# Tuning an antibody against bleomycin resistance protein

The target is bleomycin resistance protein from Bacteroidota.

Target sequence: MISQIIPKLPFIDKQKTIDYYTNLGFEFVSDYGNYLIAVYNHSELHFFEFKDLMPTKSDFMLYLKISNNIDKFFDQIKAKNIEIHPNGTLETKPWHMKEFSLLDPNGTLLTFGEKV

Starting antibody Fv, numbered sequentially along each chain: VH: DVQLQESGPSLVKPSQTLSLTCSVTGDLGLVQVWSWIRKFPGNRLEYMGYVRGDGETLYNPSLKSRISITRDTSKNQYYLDLNSVTTEDTATYYCANMRLQYWGQGTLVTVSA VL: DIVLTQSPATLSVTPGNSVSLSCRASQSVSNNLHWYQQKSHESPRLLIKYATTLLSGIPSRFSGSGSGTDFTLSINSVETEDFGMYFCQQNFGELITFGGGTKLEIK

Structure prediction before any mutation:
């Protein structure tokens, strides 16, 4: 029985990636140099080293569901001077989700959404 | 903006359970992982373990059979229980965040008959 | 367990002089080595993360170097407020360990 699904995302620069996701509220609980494990409440993200990755050509992406108050989360992100993706500012979509997007230092697209 | 405060008894008798509370105040922001560390007489530091926001723990193998780290999210409190203490458990106990950047002030616990 | 060995155990210095503190790991910890200062009756204070990165608010006279097994904390022109204990700490893998400390004292 599969008990959990854990995304593996690339990183180019370890320190930049740790700093970025820590600023988003993740906590890095394991660091093996070329492999990182971060947690956020019940969720985990793993990161693998990918030094040759071109961020502008990356197809990595993740959808993060917000269970309560995406507006407050968005405000917290903005208060930390984290850049919102220009084509992904906070907006209600036709599929009944309120969403915004971030681009991490490795070119990974993070879309946050809450059902409205 | 995050502040940590340890509390509990300063004296514990051998074979009893040492129980400490870490109270966290200020802007918690997003989910946090909280650690316990102790400093023995002679300045040796030992990482004891952590508890995650989901209740999962990691314990130092040297303490695994005696240690329990738990949390109460409604009170923003984190707890250390160390069973069957001896005089060798005399130390200053600290709580800290996962990155060990924010530390409490520390509380000295003496284990003595 | 990854053992961190700090040397010297005690370092006496006249303010204005520069010092270097050593931390050696029993196996490679990559750049997962961090430096703390602890003054009497205070909690540890993080100075340097990931071997070389100075924390905000830490004076630029502090610097870190090394990787793998050999790491150095340098203090250029020691000031009177710098006296106290210095610890290294590693977080390679899952289990955190600390060095035994170096006491920096006035000569």

All structures and binding effects here are computed rather than measured.

## The charged edges and third loops

Heavy-chain Gln32 grazes target Glu27, heavy-chain Asp54 rests on target His42, and light-chain Lys49 forms a salt bridge with target Asp19. What is heavy-chain Q32K/D54A with light-chain K49Y likely to do to binding?

Result: Likely diminish predicted binding sharply, so the starting design remains the incumbent. No reliable pose emerges, though losing the salt bridge may contribute.

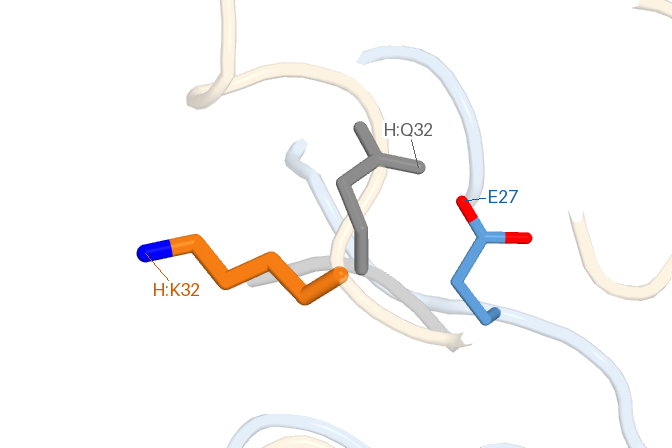
Heavy-chain Q32K, overlaid on the earlier pose near target Glu27, with the old side chain gray, the new orange and target residues blue. Each close-up shows one of several predicted models, with close polar atoms joined by dashes; the description keeps to bonds found in a majority of the models.

Heavy-chain Met98 lies against target Val29, and light-chain Phe92 against target Tyr32. Is heavy-chain M98R with light-chain F92Y favourable or unfavourable?

Result: Strongly favourable in the prediction, making this the incumbent. Both residues keep their packing and add hydrogen bonds to their partners' backbones. Target Glu27 also gains bonds from the backbones of heavy-chain Gln32, Val33 and Arg98. Polar tips probably suit the exposed target backbone, although neither edit can be credited alone.

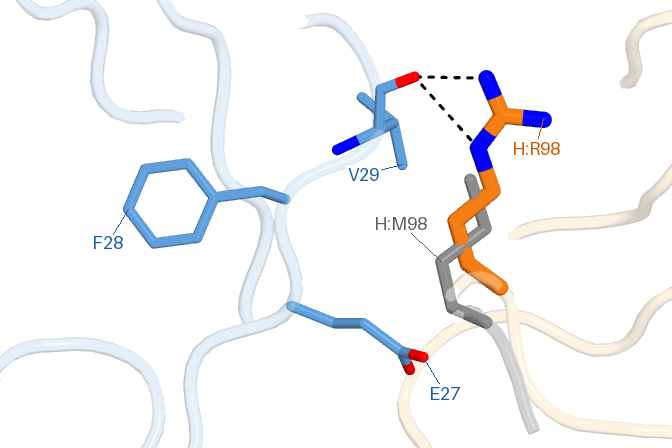
Heavy-chain M98R beside target Glu27, Phe28 and Val29.

## Around the first heavy-chain loop

Heavy-chain Gly29 skims target Gly25, while heavy-chain Val33 nestles against target Glu27 and Val29. Does heavy-chain G29K/V33Y loosen the binder's hold?

Result: Yes, the predicted hold is much reduced, and the incumbent stays. The variant finds no dependable pose, perhaps because tyrosine overfills the valine's space.

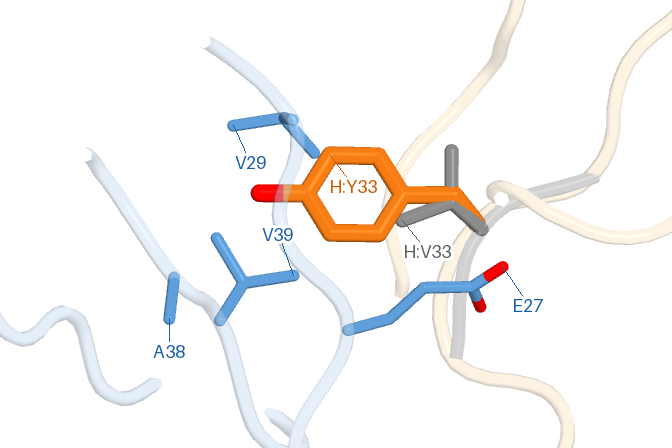
Heavy-chain V33Y, overlaid on the earlier pose near target Glu27, Val29 and Val39.

Heavy-chain Leu30 brushes target Glu27, and light-chain Glu94 hydrogen-bonds to target Tyr32. Is heavy-chain L30Y with light-chain E94N expected to bind less well than the incumbent?

Result: Yes, far weaker binding is expected, and both edits are dropped. The new tyrosine finds no steady partner, and the shorter asparagine loses the bond. The pose shifts and heavy-chain Gln32 lets go of target Glu27, probably compounding the loss.

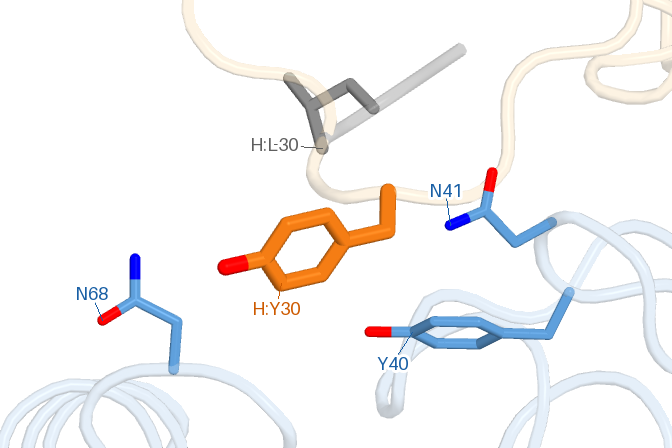
Heavy-chain L30Y near target Tyr40, Asn41 and Asn68, with the old binder overlaid on the new pose.

Heavy-chain Gly29 skims target Gly25, heavy-chain Glu56 sits near target Glu44, and light-chain Leu55 has no steady contact. What is heavy-chain G29E/E56K with light-chain L55V likely to do?

Result: It is predicted to enhance binding, and all three edits carry forward. Heavy-chain Lys56 only grazes target Glu44, and the other edits add no contacts. Relief of repulsion between two glutamates is a plausible explanation.

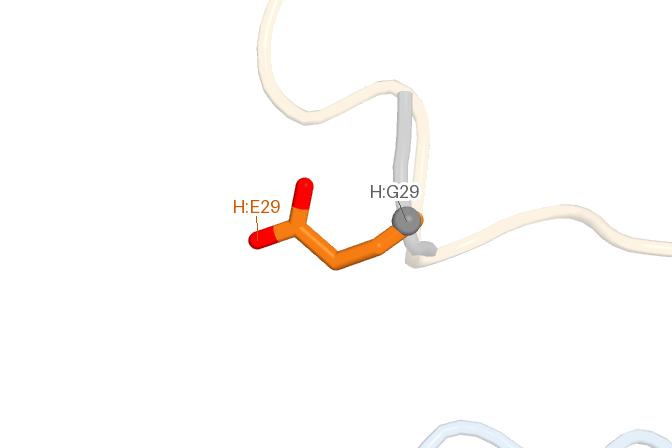
Heavy-chain G29E, with no target residue close enough to draw.

Heavy-chain Leu30 brushes target Glu27, which also bonds to the backbone of heavy-chain Arg99. Light-chain Asn91 just reaches target Asp31. Is heavy-chain L30H/R99T with light-chain N91H favourable or unfavourable?

Result: Unfavourable as modelled, so the incumbent stands. Heavy-chain Thr99 keeps the backbone bond, and light-chain His91 bonds to target Val29's backbone. However, light-chain Asn32 loses bonds to target Lys14 and the Asp31 backbone, which may outweigh that gain.

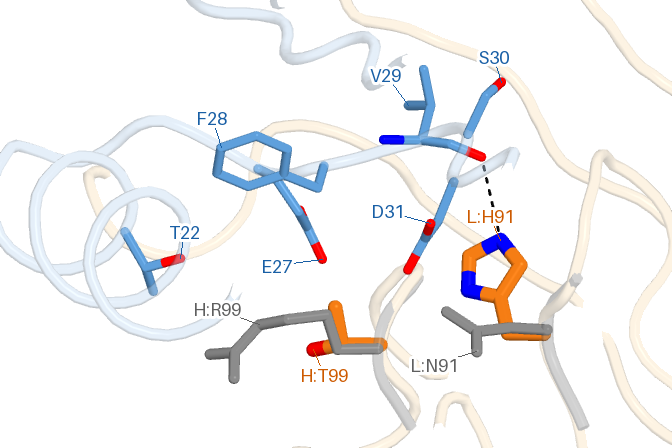
Heavy-chain R99T and light-chain N91H near target Thr22, Glu27, Val29 and Asp31.

Heavy-chain Leu28 and Leu58 lack steady contacts, and Leu30 of that chain still only brushes target Glu27. Does heavy-chain L28V/L30M/L58F reduce the hold?

Result: No, the predicted hold becomes firmer, and this variant takes over. The edited residues gain no contacts, but heavy-chain Tyr50 now rests on target Val29 and heavy-chain Arg99 on target Glu27, suggesting an indirect benefit.

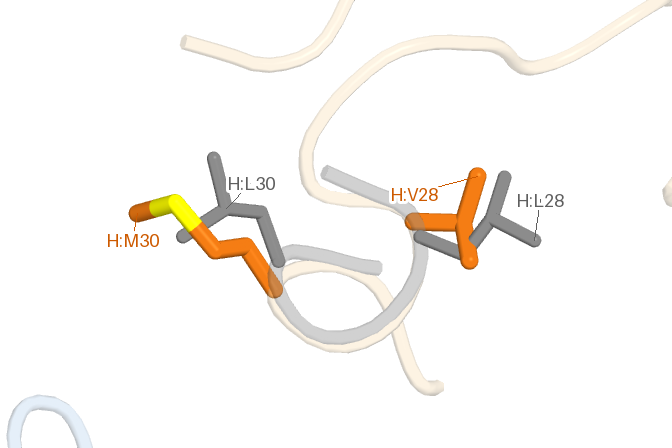
Heavy-chain L28V/L30M, with no target residue close enough to draw.

## Along target Glu27 to Tyr32

Heavy-chain Asn97 hydrogen-bonds to target Glu27, and light-chain Glu94 to target Ser30 and Tyr32. Is weaker binding expected from heavy-chain N97Y with light-chain E94M?

Result: Yes, much weaker binding is predicted, and the incumbent remains. Those bonds vanish, as does heavy-chain Arg98's bond to target Val29. Methionine cannot replace a carboxylate's hydrogen bonding, and tyrosine may be too bulky for the asparagine's place.

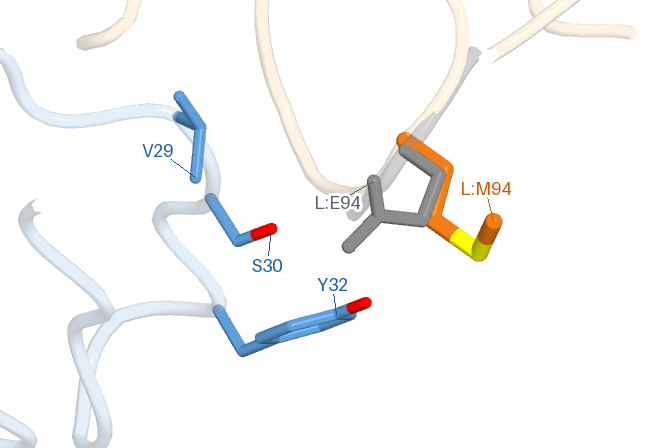
Light-chain E94M beside target Val29, Ser30 and Tyr32.

Light-chain Thr53 grazes target Gln15, light-chain Gly93 pairs backbones with target Asp31, and light-chain Glu94 bonds to target Ser30 and Tyr32. What is light-chain T53Y/G93M/E94V likely to do?

Result: It is predicted to diminish binding, so the edits are discarded. The new tyrosine and methionine lean on target Gln15 and Tyr32 respectively, but valine loses the glutamate's bonds. Light-chain Asn32 and Tyr92 also lose bonds to the target backbone. Extra packing seems a poor trade for them.

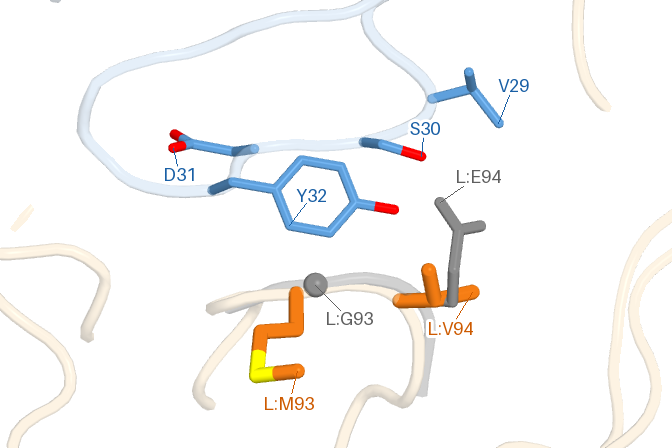
Light-chain G93M/E94V beside target Ser30, Asp31 and Tyr32.

Heavy-chain Val33 and Arg98 both contact target Glu27 and Val29, while light-chain Asn32 bonds to target Lys14 and Asp31. Is heavy-chain V33T/R98M with light-chain N32T favourable or unfavourable?

Result: Strongly unfavourable in the prediction, leaving the incumbent in place. Heavy-chain Thr33 adds a bond to target Glu27 but leaves Val29, whose backbone also loses its bond from the arginine. Light-chain Thr32 merely rests on target Asp31. The lost hydrogen bonds probably dominate.

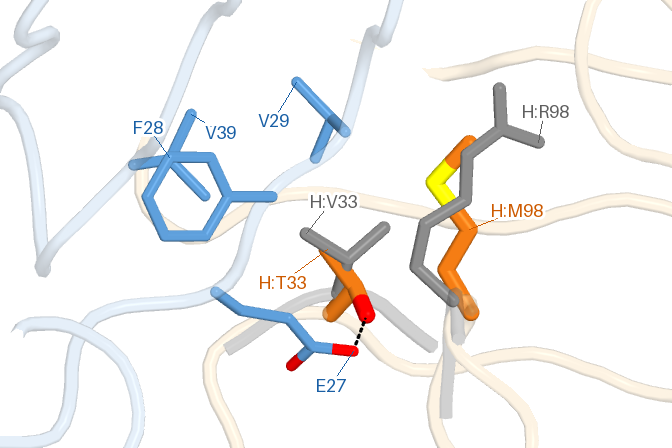
Heavy-chain V33T/R98M beside target Glu27, Val29 and Val39.

Light-chain Tyr92, Gly93 and Glu94 all hydrogen-bond along target Ser30 to Tyr32. Does light-chain Y92L/G93L/E94I loosen the hold?

Result: Yes, the modelled hold is reduced, and the variant is set aside. Light-chain Leu92 still touches target Tyr32, but the other two residues disengage. This stretch appears to need polar partners as well as hydrophobic cover.

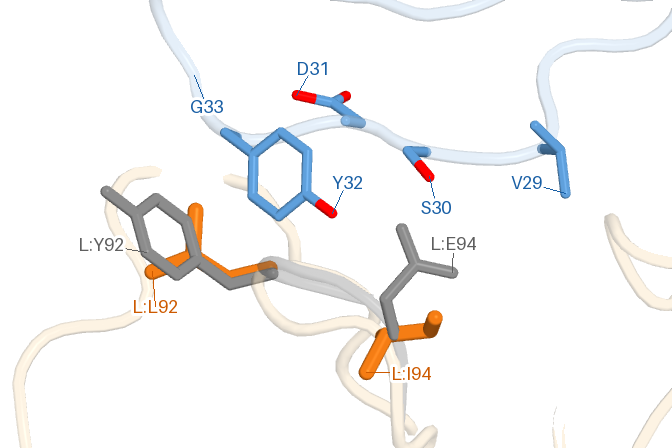
Light-chain Y92L/E94I beside target Ser30, Asp31 and Tyr32.

## The flanks near target Asn41 and Lys14

Heavy-chain Gln32 lies against target Glu27 and Tyr40 and bonds to target Asn41's backbone. Light-chain Tyr50 covers target Lys14 and Ile18 and bonds to target Asp31. Is weaker binding predicted for heavy-chain Q32N with light-chain Y50K?

Result: Yes, far weaker binding is expected, and the incumbent holds. Without a trustworthy pose the reasons are tentative: asparagine may fall short, and the new lysine may repel target Lys14.

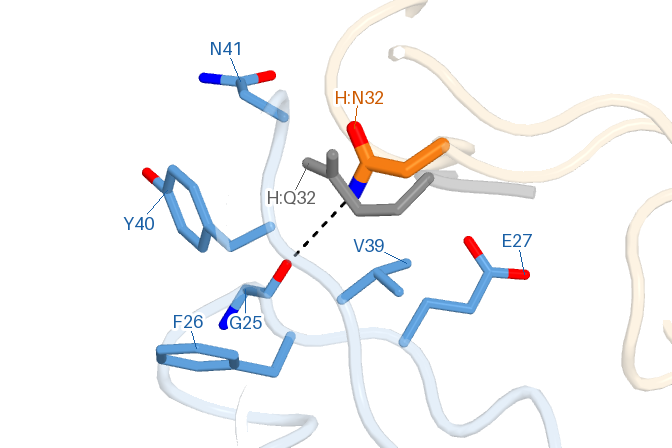
Heavy-chain Q32N near target Glu27, Tyr40 and Asn41.

Heavy-chain Gln32 spans target Glu27 and Asn41, light-chain Asn31 bonds to target Lys14, and light-chain Gly93 pairs with target Asp31. What is heavy-chain Q32Y with light-chain N31P/G93T likely to do?

Result: It is expected to diminish binding greatly, so nothing carries forward. The pose is uncertain. Proline lacks asparagine's bonding amide, and both light-chain edits could distort their loops.

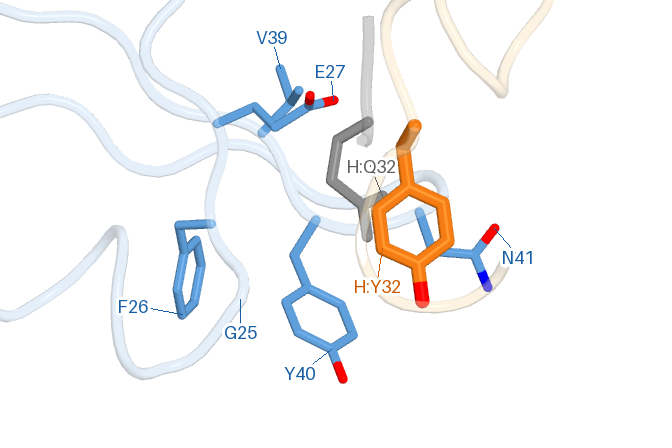
Heavy-chain Q32Y near target Glu27, Tyr40 and Asn41.

Heavy-chain Gln32 and Val33 hold target Glu27 through their backbones, while light-chain Asn32 links target Lys14 and Asp31. Is heavy-chain Q32T/V33H with light-chain N32R favourable or unfavourable?

Result: Very unfavourable as computed, and the incumbent is kept. No convincing pose appears. Histidine may crowd target Glu27, and arginine may bring unwelcome positive charge to target Lys14.

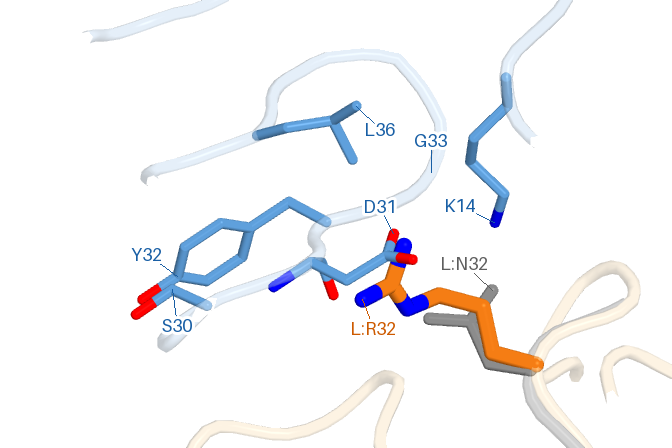
Light-chain N32R, overlaid on the earlier pose near target Lys14, Asp31 and Tyr32.

Heavy-chain Gln32 bonds to target Asn41's backbone, and light-chain Thr53 grazes target Gln15. Does heavy-chain Q32F with light-chain T53H reduce the hold?

Result: Yes, the predicted hold is greatly reduced, and the edits are dropped. Histidine settles on target Gln15, and phenylalanine meets target Tyr40 and Asn41 without glutamine's side-chain bond. Heavy-chain Asn97 and Arg98 lose bonds to target Glu27, suggesting a wider disturbance.

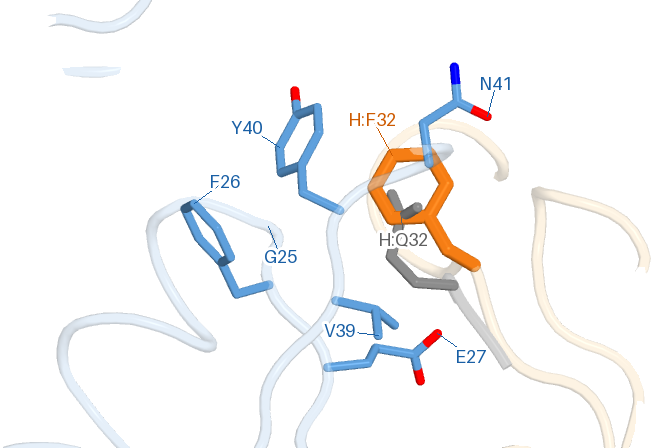
Heavy-chain Q32F near target Glu27, Tyr40 and Asn41.

## The whole interface

The best design carries heavy-chain L28V/G29E/L30M/E56K/L58F/M98R and light-chain L55V/F92Y. Its interface is confidently modelled, and its predicted binding is far better than at the start.

Final sequence: VH: DVQLQESGPSLVKPSQTLSLTCSVTGDVEMVQVWSWIRKFPGNRLEYMGYVRGDGKTFYNPSLKSRISITRDTSKNQYYLDLNSVTTEDTATYYCANRRLQYWGQGTLVTVSA VL: DIVLTQSPATLSVTPGNSVSLSCRASQSVSNNLHWYQQKSHESPRLLIKYATTLVSGIPSRFSGSGSGTDFTLSINSVETEDFGMYFCQQNYGELITFGGGTKLEIK

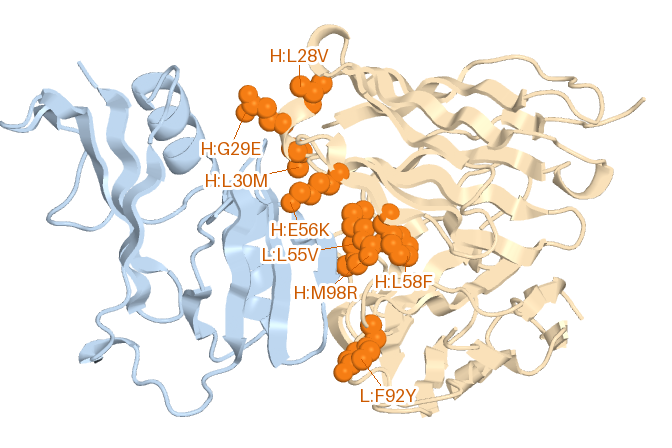
The final complex, with the target pale blue, the binder pale orange and side chains changed from the start as orange spheres.

The predictions favour a binder that hydrogen-bonds along target Glu27 to Tyr32. Because edits came in groups, each position's preference is an inference. On the heavy chain, the favoured arrangement surrounds target Glu27 with backbone bonds and uses a long amide at 32, compact valine at 33, a small amide at 97 and arginine at 98. Near target Glu44, heavy-chain Arg52 supplies a salt bridge, and lysine seems preferable to glutamate at 56.

On the light chain, the predictions favour Tyr92, Gly93 and Glu94 along target Ser30 to Tyr32. Light-chain Asn31, Asn32 and Tyr50 offer neutral polar partners around target Lys14 and Asp31, while light-chain Lys49 pairs with target Asp19.

The predictions argue against replacing heavy-chain Gln32, enlarging heavy-chain Val33 or light-chain Gly93, placing positive charge beside target Lys14, and trading hydrogen bonds for hydrophobic bulk.